Q: Which surface does the binder cover on this target, an FeS cluster biogenesis domain-containing protein from the Parcubacteria group?

Target sequence: MTFFVADDAFDYIVEARNNAGKQHCDYMRVYIREDVKSCCGPAYGFEFAEYSEPQDYYLPFEKRGVGILRVLIDPKWKDILNNVEIVLVDMPMVPMGKGLKIKNPNVRSKCACGN

Starting minibinder: QDARALALAGVDMKNVEYLEIEILSREGDRVTFRINISIRLDDGRRFSVLEDVPYEEITQPEIRAAAEAELAAQ

This is the structural model for those sequences.
């Protein structure tokens, strides 16, 4: 399994963890939100976590001078999340003006609904 | 498969930011390793690879030597 993080997205995630007071959480879960209907491919979730589960796929990242990020993936999402990239995009509608987006090569159709 | 191939065969160790190798299974002469490796690309992107691979698929010299050292420690 392979997982990508853009350089600026990495910095953003570490800053977000610090701003949330979650510096003790070495892990970040990336998952598919099963409770959300989506017309534009999967709905993704991100959650900082202090602990992993024994079955988790573990994908570490370390950036010198910035910090450590350990991505956790439930094996049931292995195929849909394989080769995804977390990128930082402009989001003028939120207070920070930026947000995270998943680029997923496993999703073939671009949605026309404008989400 | 470019990311997996880079991780197992072609990566320059100066670009490796994380490496963990463990023996996943050992059945006679067949050894399967679990490899976790994080690589920084020239454009600044990072990727992390988790692969369960037989010893024969590990051809990057320094990673292969690390796998051999893990076997010797058992």
């Amino acid at each position: 399994m392979t997982f990508f993080v853009a350089d600026d997205a990495f910095d953003y995630i570490v800053e977000a963890r610090n701003n949330a007071g979650k510096q003790h959480c070495d892990y970040m879960r990336v998952y598919i939100r099963e409770d959300v209907k989506s017309c534009c491919g999967p709905a993704y979730g991100f959650e900082f976590a202090e602990y992993s589960e024994p079955q988790d796929y573990y994908l570490p990242f370390e950036k010198r001078g910035v910090g450590i990020l350990r991505v956790l993936i439930d094996p049931k999402w292995k195929d849909i999340l394989n080769n995804v990239e977390i990128v930082l995009v402009d989001m003028p509608m939120v207070p920070m003006g930026k947000g995270l987006k998943i680029k997923n090569p496993n999703v073939r159709s671009k949605c026309a609904c404008g989400n | 498969q470019d990311a997996r191939a880079l991780a197992l065969a072609g990566v320059d160790m100066k670009n490796v930011e994380y490496l963990e190798i463990e023996i996943l299974s050992r059945e006679g002469d067949r050894v399967t390793f679990r490899i976790n490796i994080s690589i920084r690309l020239d454009d600044g992107r990072r990727f992390s690879v988790l692969e369960d691979v037989p010893y024969e698929e590990i051809t990057q010299p320094e990673i292969r030597a690390a796998a051999e050292a893990e076997l010797a420690a058992q």

A: It covers the target's first strand, M1 to V5, nearby D7, and the stretch from Y57 to K63. The binder's third strand pairs with that first strand through backbone hydrogen bonds. All structures and binding outcomes here are computational estimates, and none has been measured.

Q: What happens with binder mutations A3N and S48L? A3, in the first helix, grazes target T2 and F4. S48, in the third strand, pairs with target F3, lies against L59 and F61, and hydrogen-bonds to P60's backbone.

A: This design is expected to be a much weaker binder, with no reliable placement on the target. Leucine may crowd the paired strands, though either mutation could be responsible.

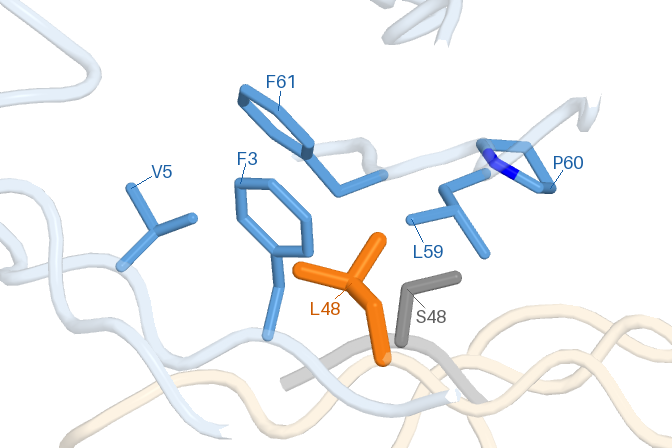
S48L beside target F3, L59, P60 and F61, with the old side chain gray, the new one orange and target residues blue. The close-ups each come from a single predicted structure, whose polar contacts are dashed; the text goes by what most predictions agree on, which may be fewer bonds.

Q: And S48A alone, at that same site against target F3, L59 and F61?

A: Again a much weaker binder is expected, and the complex is uncertain. Alanine lacks serine's hydroxyl, so the starting design may depend on that bond to target P60.

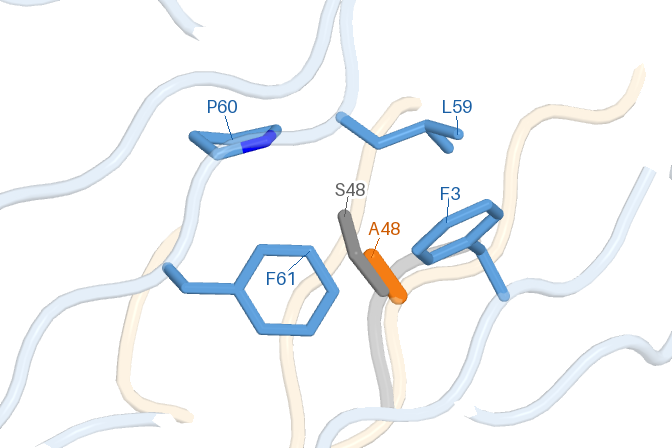
S48A with target F3, L59, P60 and F61.

Q: How about E17A with R46M? E17, in the binder's first strand, touches target E62. R46, in the third, pairs with target V5, forms a salt bridge with D7, and lies against F61 and the like-charged K63.

A: Binding is expected to be weaker than at the start. A17 has no lasting contact. M46 keeps the pairing and touches target F10 and F61, but loses the salt bridge. The lost charge may matter, although the mutations' effects can't be separated.

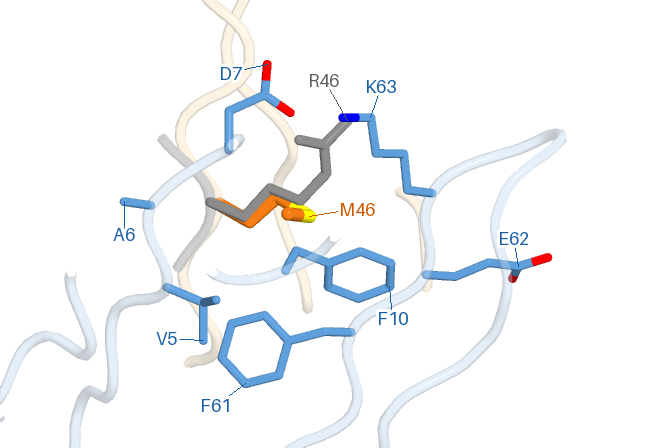
R46M near target V5, D7, F10 and F61.

Q: What does E17H do, at the position touching target E62?

A: It is expected to make a stronger binder, and becomes the best design so far. H17 still touches E62, perhaps with less repulsion. Binder A3 settles against target F4, and Y18 against Y58. The hydrogen bond to target P60's backbone now comes from binder S38 instead of S48, and N36 loses contact with P60.

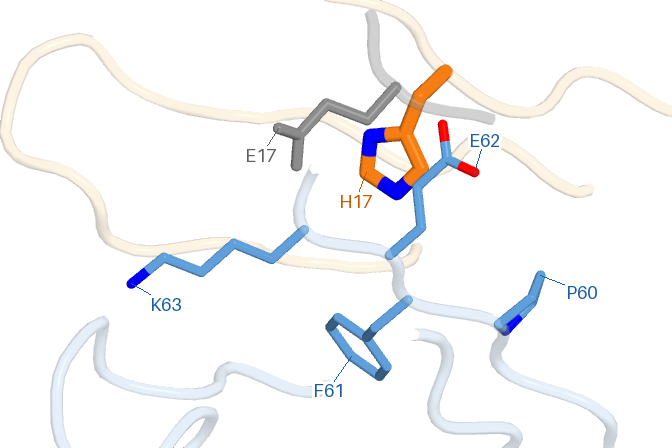
E17H beside target P60, E62 and K63.

Q: On that design, what about R46E? The arginine bridges to target D7 and now also hydrogen-bonds to E62's backbone.

A: Expect a far weaker binder, with no dependable bound arrangement. Glutamate probably meets repulsion from target D7, and its side chain cannot donate that hydrogen bond.

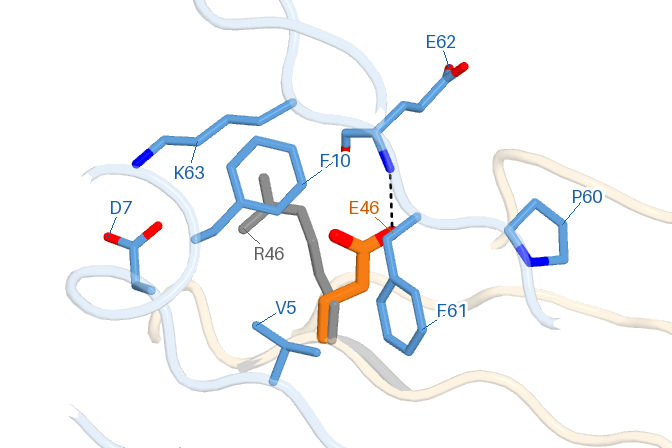
R46E near target D7, F61, E62 and K63.

Q: Suppose the best design so far takes S38T and S48A. S38, in the second strand, bonds to target P60's backbone, while S48 pairs with F3 and touches L59 and F61.

A: The result is expected to be a stronger binder, and both mutations carry forward. T38 keeps the P60 bond and adds contact with target F61, plausibly through its methyl group. A48 retains serine's contacts. Binder L50 gains target L59, while F47 loses T2. Alanine may be tolerated this time because position 38 supplies the P60 bond.

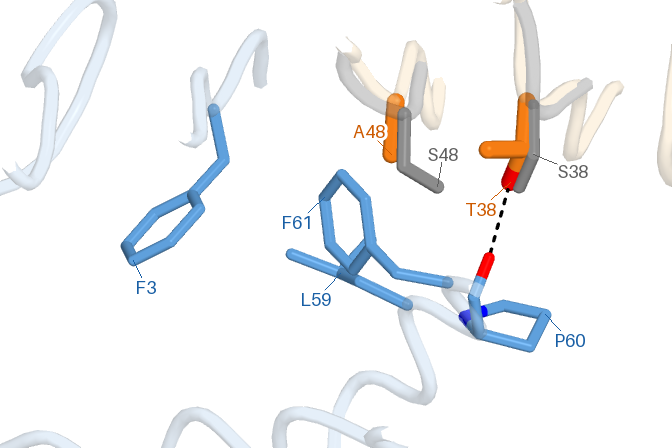
S38T and S48A with target F3, L59, P60 and F61.

Q: What follows from H17E with R46K? H17 now only brushes target E62, and R46 still reaches D7, F61, E62 and K63.

A: This pair is expected to give a stronger binder and is kept. The restored E17 also just brushes E62. K46 holds the V5 pairing, the F61 contact and the bond to E62's backbone, but leaves D7 and K63. Binder L50 loses target L59. Less repulsion from K63 may outweigh the lost salt bridge, though neither mutation is isolated.

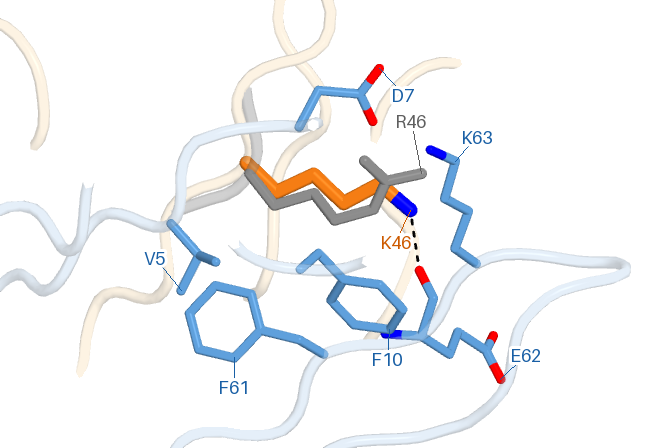
R46K among target V5, D7, F61, E62 and K63.

Q: How do G44A and L50V fare? Both are in the third strand, where G44 skims target D7, and L50 pairs with M1 and rests against Y57.

A: They are expected to make a much weaker binder than the best design so far, without a trustworthy complex. Valine may fall short of Y57, or the binder's backbone may need glycine's flexibility.

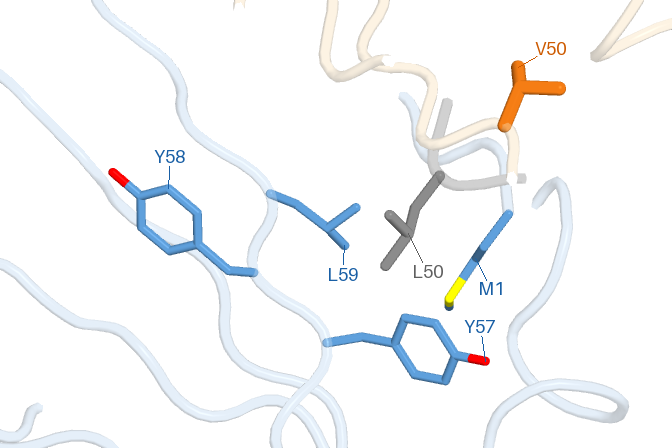
L50V beside target M1, Y57, Y58 and L59.

Q: And E51V? The glutamate, further along that strand, hydrogen-bonds to target M1's backbone.

A: A far weaker binder is expected, and no clear binding position emerges. Valine's side chain cannot hydrogen-bond, which may loosen this end of the pairing.

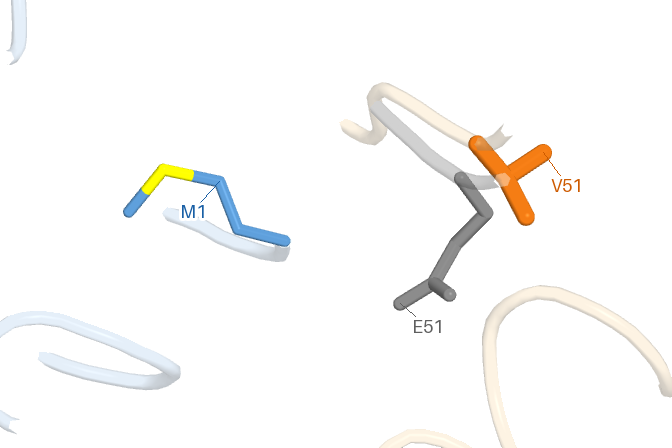
E51V next to target M1.

Q: What about G44E with V49Q? G44 lies at the fringe of target D7, and V49 touches T2.

A: The design is expected to bind much more weakly, and its placement is unresolved. Replacing glycine may strain the backbone, glutamate may repel D7, and glutamine favors strands less than valine does.

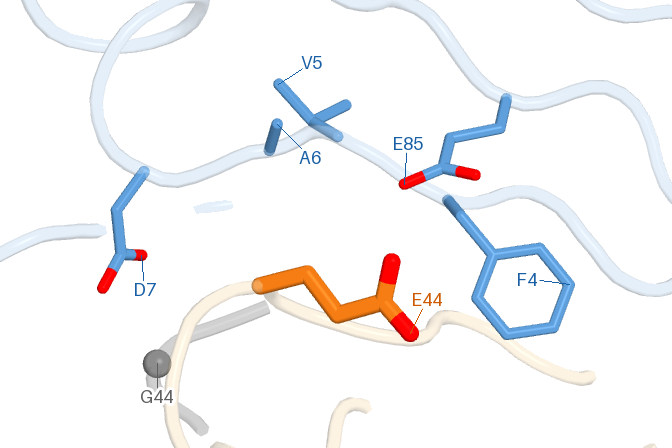
G44E near target F4, D7 and E85.

Q: Take F47Y with L50F. F47, in the third strand, lies against target T2 and F4, and L50 against Y57.

A: That makes for a much weaker expected binder. Y47 keeps its contacts, and F50 keeps its own while adding target Y58 and L59. Binder L41 gains target F4, but A3 loses it, and N36 loses its bond to Y58's backbone. The bulkier residues may shift the binder out of its fit.

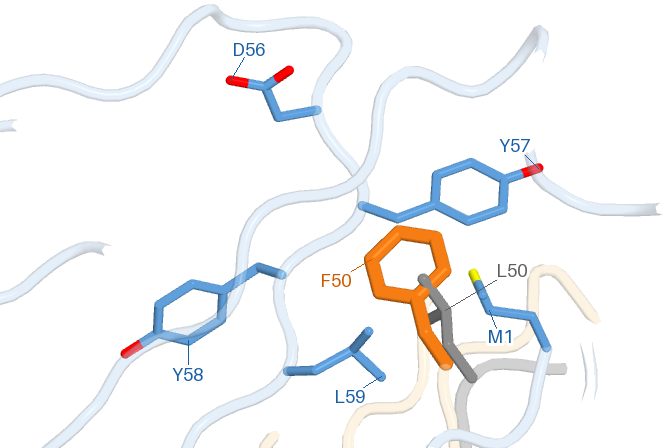
L50F with target M1, Y57, Y58 and L59.

Q: What of K46L with A48I? K46 touches target F61 and bonds to E62's backbone, and A48 sits against L59 and F61.

A: Binding is expected to be far weaker, with no credible complex. Leucine gives up the charge and the side-chain hydrogen bond, while isoleucine may overfill position 48, as leucine may have earlier.

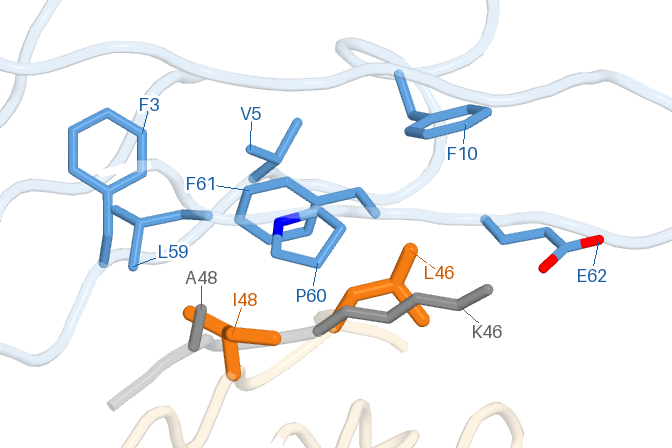
K46L and A48I near target F3, V5, L59, F61 and E62.

Q: How does N36Q turn out? This second-strand asparagine hydrogen-bonds to target Y58's backbone.

A: It is expected to be a much weaker binder, and the docking is uncertain. Glutamine has the same amide on a longer side chain, so the bond probably depends on exact reach.

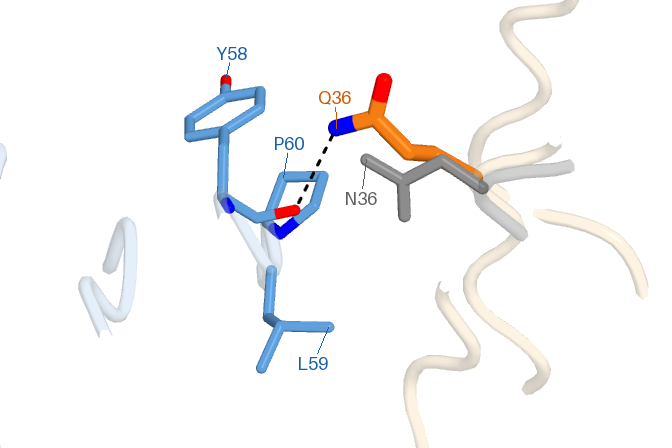
N36Q beside target Y58, L59 and P60.

Q: And F47L with E51Y? F47 covers target T2 and F4, and E51 bonds to M1's backbone.

A: A far weaker binder is expected. L47 still touches T2 and F4, while Y51 bonds to T2 instead of M1. Binder A3 moves from target F4 to T2, L41 and R45 gain F4, T38 loses F61, and V49 loses T2. The mutations together seem to shift the interface unfavorably.

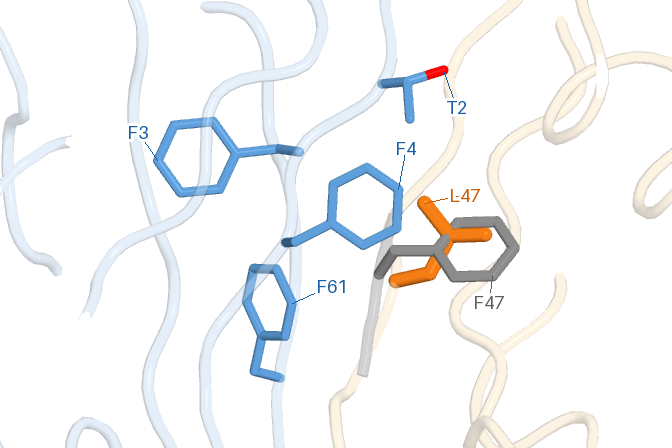
F47L with target T2, F3, F4 and F61.

Q: What about E17D and Y18K in the first strand? E17 hardly reaches target E62, and Y18 rests against P60.

A: This design is expected to be a much weaker binder, with no settled position. Aromatic rings stack well against proline, so losing tyrosine is a plausible cause, though aspartate may contribute.

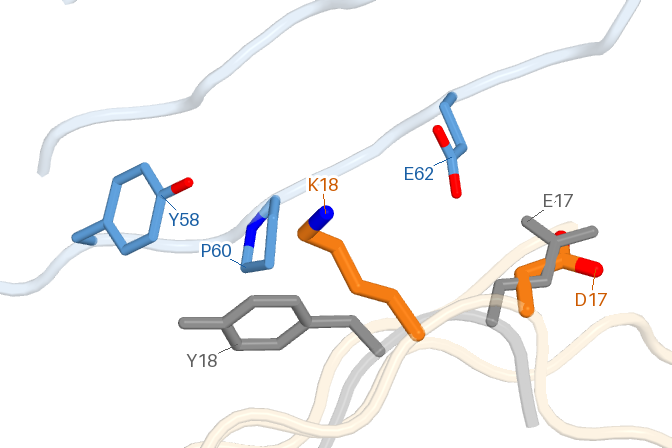
E17D and Y18K near target Y58, P60 and E62.

Q: And R45F? This third-strand arginine forms a salt bridge with target E85.

A: The expectation is a far weaker binder, with no reliable complex. Phenylalanine cannot pair with E85's charge, which probably removes an anchor.

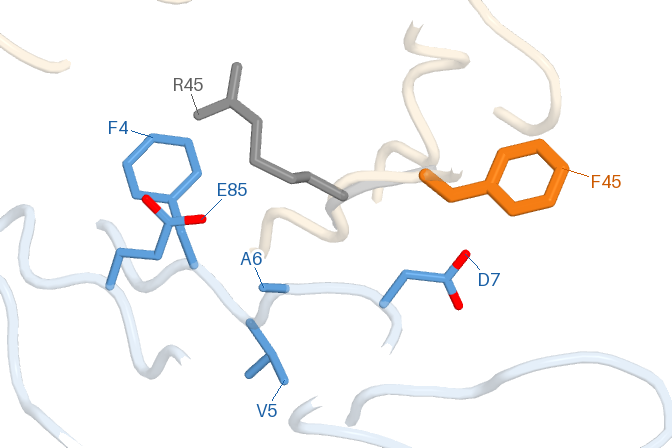
R45F near target F4, D7 and E85.

Q: Which design is best overall?

A: The one carrying S38T, R46K and S48A, with position 17 back at glutamate. It is expected to be a much stronger binder than the starting design, and its interface is confidently predicted.

Final sequence: QDARALALAGVDMKNVEYLEIEILSREGDRVTFRINITIRLDDGRKFAVLEDVPYEEITQPEIRAAAEAELAAQ

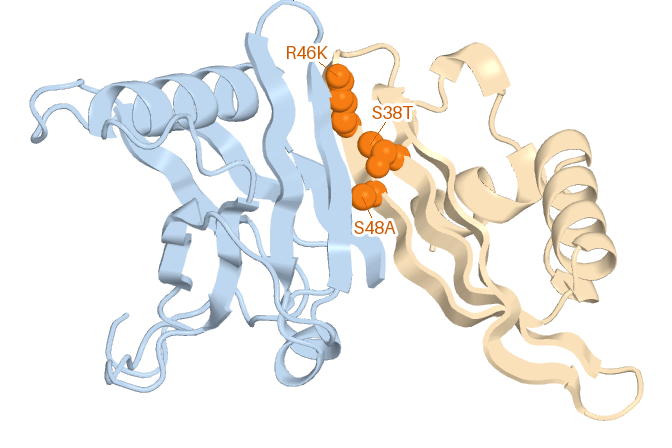
The final complex, with the target pale blue, the binder pale orange and the side chains that differ from the start as orange spheres.

Q: What does this target want from a binder?

A: The predictions favor a strand whose positions 46, 48 and 50 pair with target V5, F3 and M1. They favor lysine at 46 and a small residue at 48, with alanine suiting it when T38 bonds to target P60. Around that strand, they favor binder N36 and E51 bonding to the target's backbone, and R45 bridging to E85. The best design also retains G44, with Y18 against target P60, F47 against F4, V49 against T2 and L50 against Y57, though these were changed only in pairs.

The predictions disfavor an acid at 46, a longer amide at 36, hydrophobic replacements at 45 or 51 and, less certainly, bulk at 48 or 50.